# Stepwise mutation of a minibinder against a bacterial DUF3892 protein

The binder covered a patch of β-strands and neighbouring loops on a bacterial DUF3892 domain-containing protein, where tyrosine, valine and proline side chains lay among polar and charged ones.

Target sequence: MTVRIYQVHMEGGEEHEHIAEVAWVNVADPNEKGTSSRSGMVQWLEEAPSHRAIVSDGMSSVEVGVVNATPKYLRTHADGKWTNNLLALPRY

Starting minibinder, 92 residues: MSVEEFLRILLERARALLKEVEESPEGDSEMVVGLVTDILTIEHIVERYERRGASEKEIARDWKTAYRLKRNADRIEAELERRKRERAAAQQ

All structures and effects came from computational prediction, and nothing was measured in a laboratory.

Binder helix 2 ran from target V27 and P30, across Y6 and Q7, to the target's C-terminal residues, while helix 3 reached target E14, M59, P90 and R91. Each step was compared with the reference, the best design up to that point, and mutations were carried forward only where stated.

## Step 1: R48->Y

Binder R48, on helix 2, only grazed target R91. With tyrosine in its place, the predicted effect was negative. The ring found no lasting partner, and so faint an original contact did little to explain the loss.

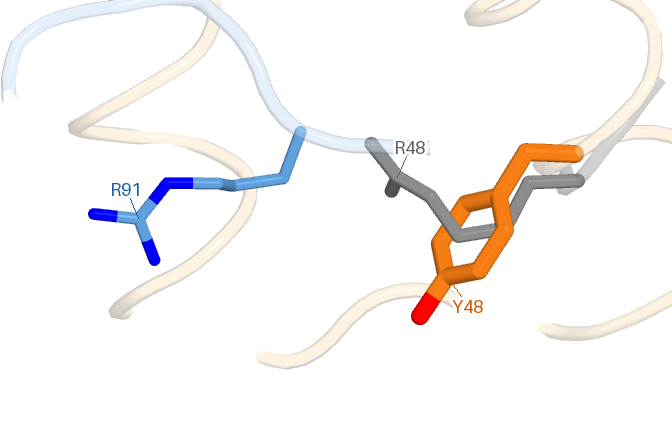
R48->Y near target R91, with the old side chain gray, the new one orange and target residues blue. Throughout, dashed lines are the polar contacts of just the one model drawn; a bond that most other predictions lack is treated as absent in the text.

## Step 2: V33->L

Binder V33, on helix 2, rested against target V27 and P30. Leucine had a positive predicted effect and entered the reference. It kept both contacts and added target V25, probably filling this hydrophobic patch better. Farther along the helix, binder R48 gained a hydrogen bond to the backbone of target R91.

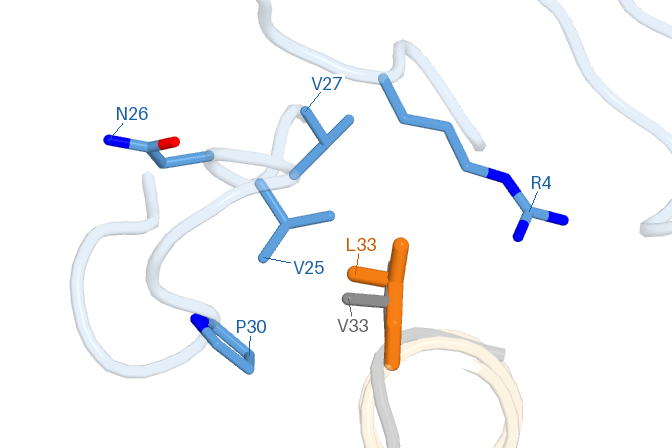
V33->L with target V25, V27 and P30.

## Step 3: L33->E, V36->L and R75->E

Binder L33 covered target V25, V27 and P30, V36 shared that proline, and R75 on helix 3 brushed target D57. The predicted effect was strongly negative. The binder could not be placed reliably. Burying glutamate in a hydrophobic patch was a plausible cause, although no mutation was isolated.

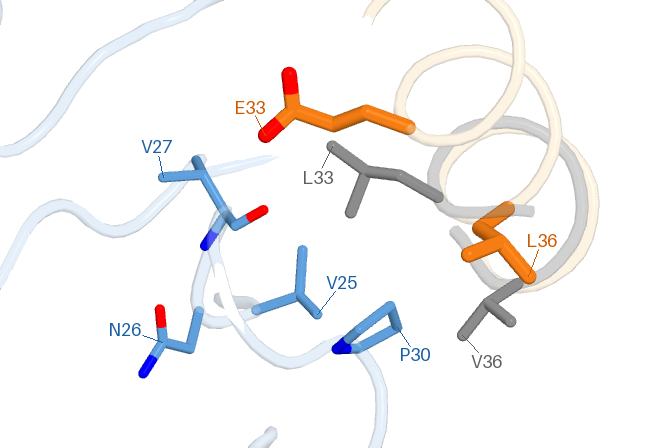
L33->E and V36->L with target V25, V27 and P30.

## Step 4: L33->A, H44->K and R48->W

Along helix 2, L33 occupied the hydrophobic patch and R48 bonded to the target R91 backbone. Between them, H44 hydrogen-bonded to target Y6 and lay against Y6, Q7 and Y92. Together the mutations had a strongly negative predicted effect. The binder adopted a different pose, with A33 grazing target S61, K44 bonding to the target D57 backbone and W48 unengaged. Disturbing several anchors at once may have caused the shift.

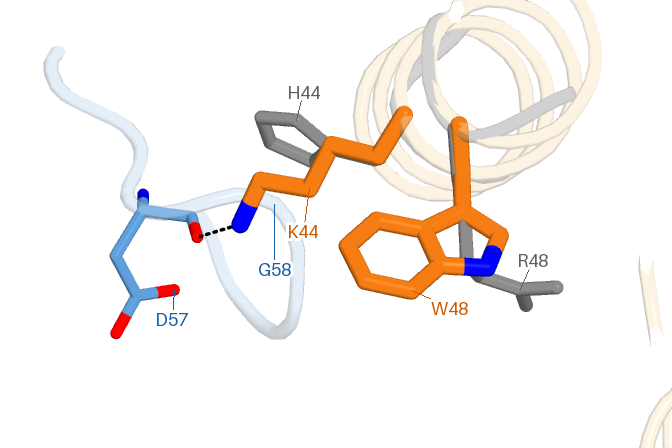
H44->K and R48->W near target D57 and G58, with the old binder laid onto the new pose.

## Step 5: R48->M

Binder R48 donated a hydrogen bond to the backbone of target R91. For methionine, the predicted effect was strongly negative. It held no stable contact, suggesting that a long, flexible side chain was insufficient without arginine's polar tip.

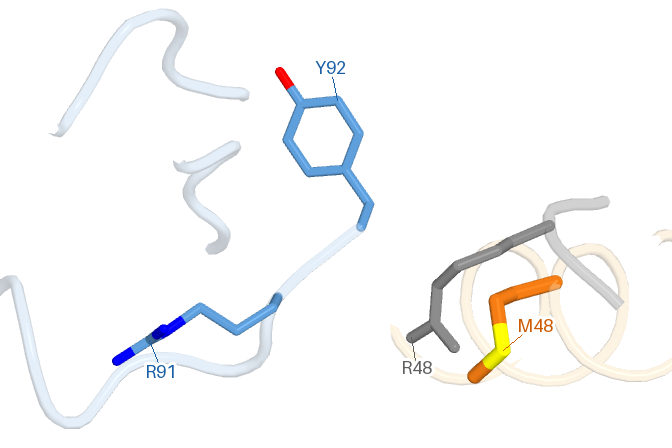
R48->M with target R91 and Y92.

## Step 6: R68->Y

On helix 3, R68 lightly touched target A88 and P90. The predicted effect of tyrosine was negative. It skimmed target S56 and D57 instead, while binder L33 reached target R4 and binder R75 formed a salt bridge with target D57. However, binder V36 left target P30 and binder R48 lost its hydrogen bond, which probably outweighed the gains.

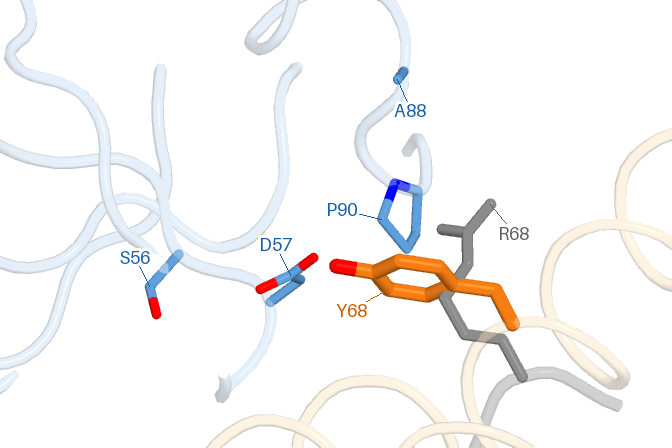
R68->Y with target S56, D57, A88 and P90.

## Step 7: H44->V

Binder H44 sat among target Y6, Q7 and Y92, hydrogen-bonding to Y6. Valine produced a strongly negative predicted effect, and no dependable binding mode emerged. A short, branched, nonpolar side chain probably could not span this partly polar site.

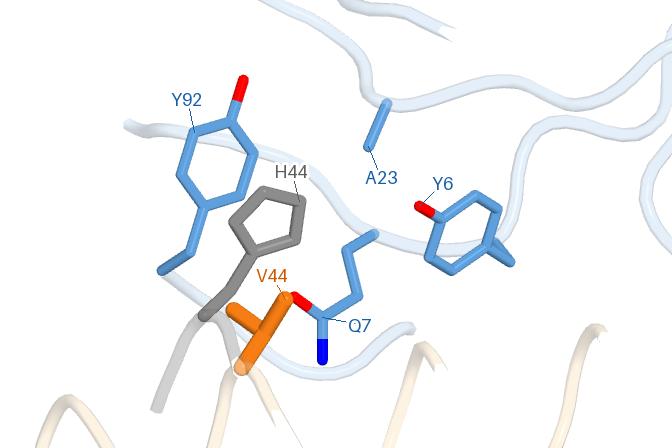
H44->V with target Y6, Q7, A23 and Y92.

## Step 8: V32->M, L33->V and G34->L

Binder L33 lay on the hydrophobic patch, and its neighbours V32 and G34 grazed target P30 and R4, respectively. The combined predicted effect was strongly negative. Binder M32 had no lasting partner, V33 lost target V25, and L34 only brushed target R4, D57 and G58. Binder R75 gained target M59, but the R48 hydrogen bond and the salt bridge from binder R61 to target E14 disappeared. Reversing step 2 probably explained part of the loss.

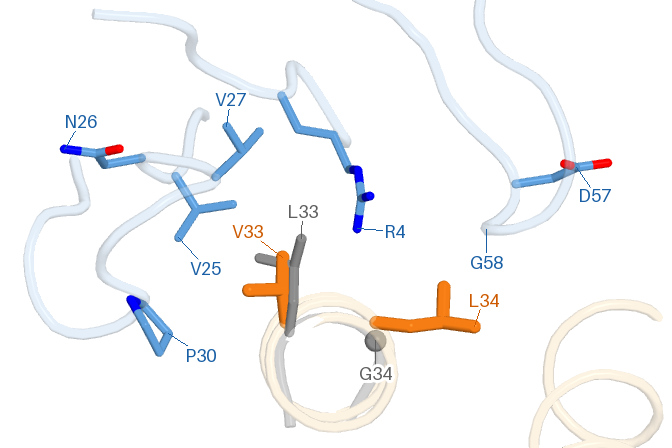
L33->V and G34->L with target R4, V25, V27, P30, D57 and G58.

## Step 9: R61->S

On helix 3, R61 formed a salt bridge with target E14 and leaned against target R91 despite their like charges. Shortening it to serine had a negative predicted effect. Both contacts vanished, suggesting that they had been worth more than any relief from repulsion.

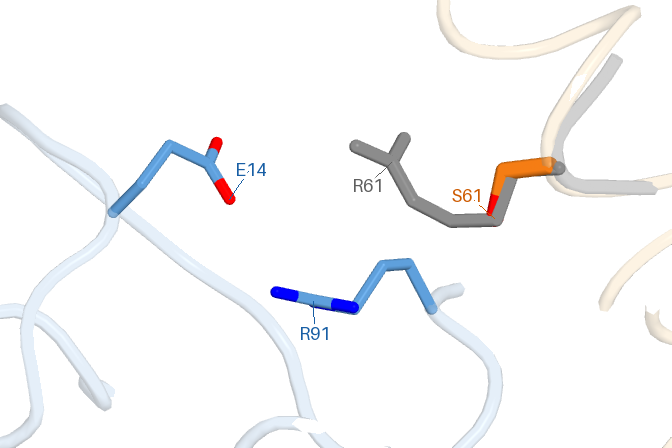
R61->S with target E14 and R91.

## Step 10: L40->A, H44->K and A73->L

On helix 2, L40 contacted target Y6 and K33, and H44 engaged target Y6, Q7 and Y92. A73, on helix 3, had no regular target partner. The predicted effect was positive, and all three mutations were carried forward. Binder A40 retained target Y6, and L73 remained unengaged. Binder K44 lacked histidine's hydrogen bond but lay along target Q7, A23 and Y92. Lysine's reach may have suited this site, although the gain could not be assigned to one mutation.

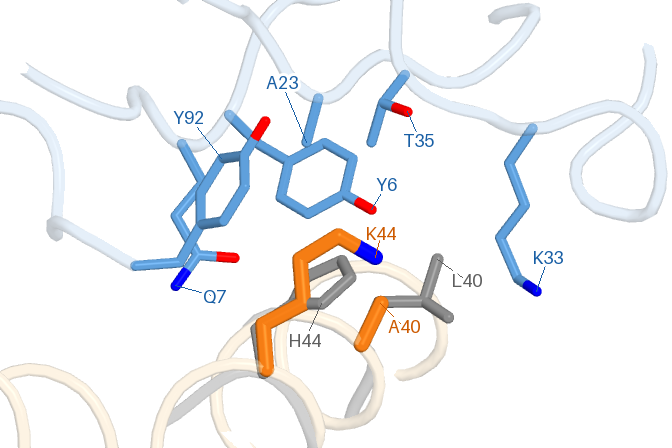
H44->K and L40->A with target Y6, Q7, A23, K33 and Y92.

## Step 11: D74->T

Binder D74, on helix 3, made no persistent contact with the target. Threonine gave a negative predicted effect. It was equally unengaged, so the contacts offered no explanation.

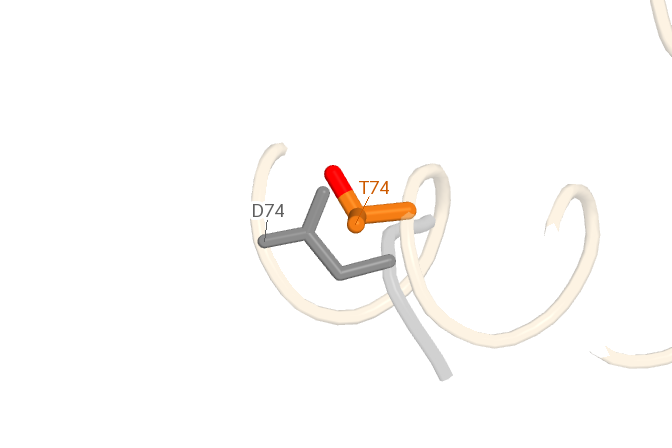
D74->T, with no target residue close enough to be drawn.

## Step 12: T41->L, K44->N and I45->D

On helix 2, T41 contacted target Q7 and P90, and its backbone hydrogen-bonded to Q7. Binder K44 spanned target Q7, A23 and Y92, while binder I45 grazed target Q7 and R91. The predicted effect proved strongly negative, and the binder's placement became uncertain. Crowding at position 41, shorter reach at 44 or new charge at 45 could each have contributed.

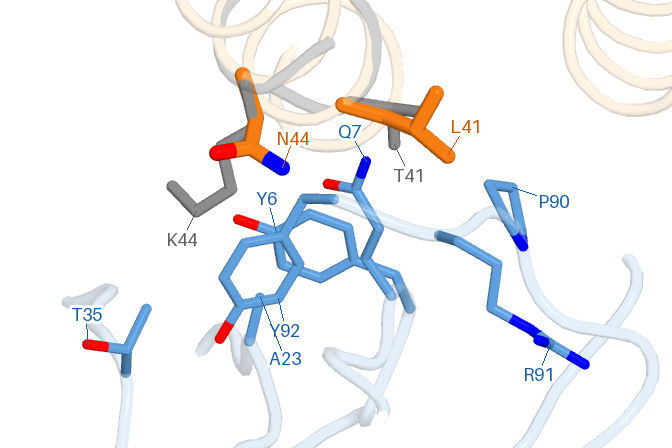
T41->L and K44->N near target Q7, A23, P90 and Y92, with the variant laid onto the earlier pose.

## Step 13: I45->V

Binder I45 had only glancing contact with target Q7 and R91. With valine the predicted effect was neutral, and isoleucine stayed. The same light contacts remained, so the extra carbon apparently mattered little.

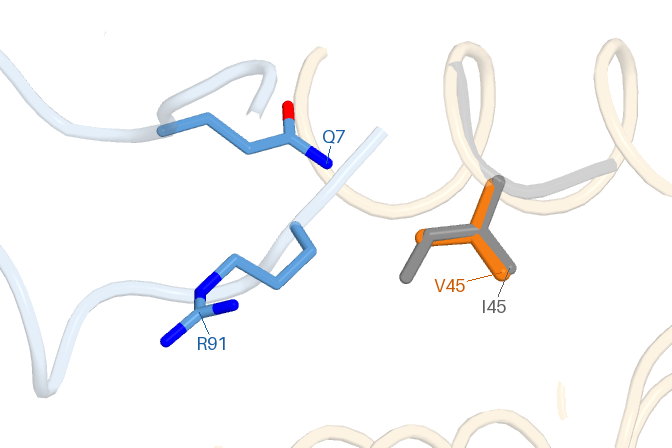
I45->V with target Q7 and R91.

## Step 14: T37->I

Binder T37, on helix 2, lay against target Y6 and V25. The predicted effect of isoleucine was positive, and this design became the reference. It kept both partners and added target R4, although binder L33 lost target V27. A larger, wholly nonpolar side chain probably better matched the ring, the valine and arginine's aliphatic stem.

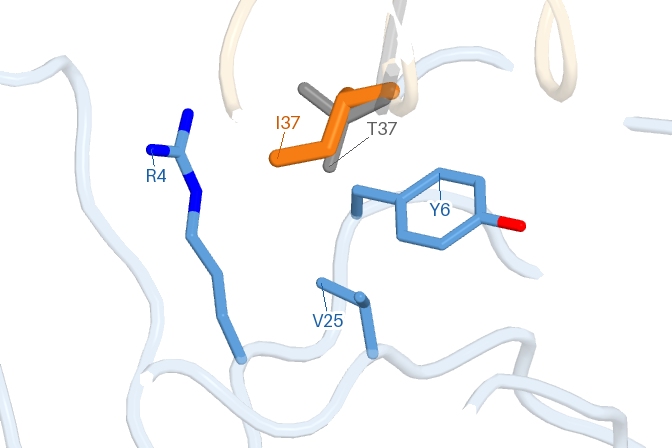
T37->I with target R4, Y6 and V25.

## Step 15: L33->Q

Binder L33 now rested on target V25 and P30. Glutamine had a negative predicted effect. It hydrogen-bonded to the backbone of target V27, but leucine's packing was gone and binder V36 lost target P30. The polar bond apparently did not compensate for the lost hydrophobic contact.

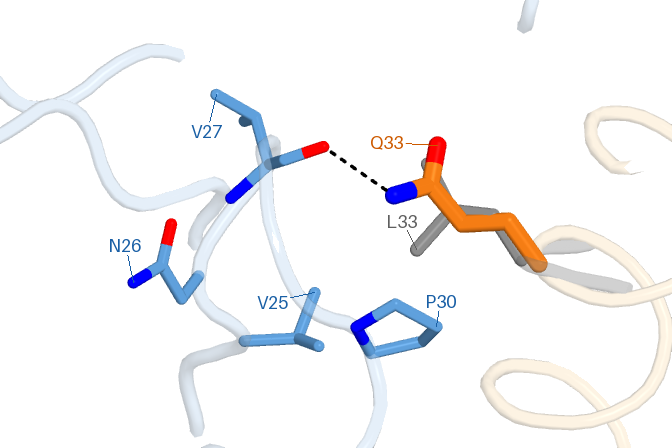
L33->Q with target V25, V27 and P30.

## Step 16: R48->H

Binder R48 still bonded to the backbone of target R91. When histidine replaced it, the predicted effect was negative. The ring settled against target Y92 but was probably too short to preserve the hydrogen bond.

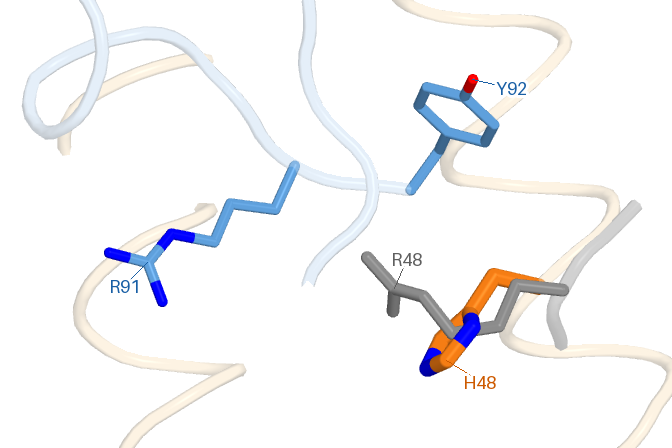
R48->H with target R91 and Y92.

## Step 17: A40->L

Binder A40 contacted target Y6. Restoring leucine had a neutral predicted effect, so alanine was retained. Leucine regained target K33 as binder V36 lost it, possibly an even trade. This hinted that the gain in step 10 came from the other mutations, though the reference had since changed.

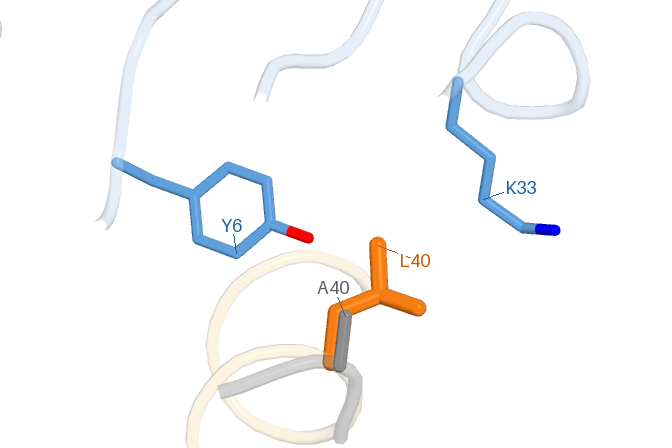
A40->L with target Y6 and K33.

## The final design

The best design, from step 14, carried V33->L, T37->I, L40->A, H44->K and A73->L. Their joint predicted effect relative to the start was strongly positive, and the interface was modelled with confidence.

Final sequence: MSVEEFLRILLERARALLKEVEESPEGDSEMVLGLVIDIATIEKIVERYERRGASEKEIARDWKTAYRLKRNLDRIEAELERRKRERAAAQQ

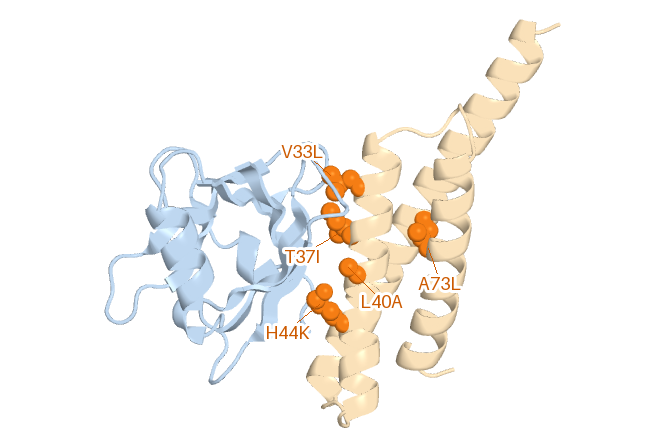
The final complex, with the target pale blue, the binder pale orange and side chains that differ from the start as orange spheres.

## What the target wanted from a binder

The predictions favored a helix presenting sizeable hydrophobic side chains: leucine at 33 against target V25 and P30, and isoleucine at 37 against target R4, Y6 and V25. Binder position 44 suited a polar residue with reach, histidine or lysine, beside target Q7 and Y92, with binder T41 also contacting Q7. Arginine was preferred at 48 for the target R91 backbone, at 61 for target E14 and at 68 near target P90. Binder position 40 accepted alanine or leucine, and 45 isoleucine or valine.

The predictions disfavored smaller or polar residues at binder position 33, valine at 44 and every tested replacement of those arginines. Threonine at 74 was also unfavorable, so lack of target contact did not make a position safe to change.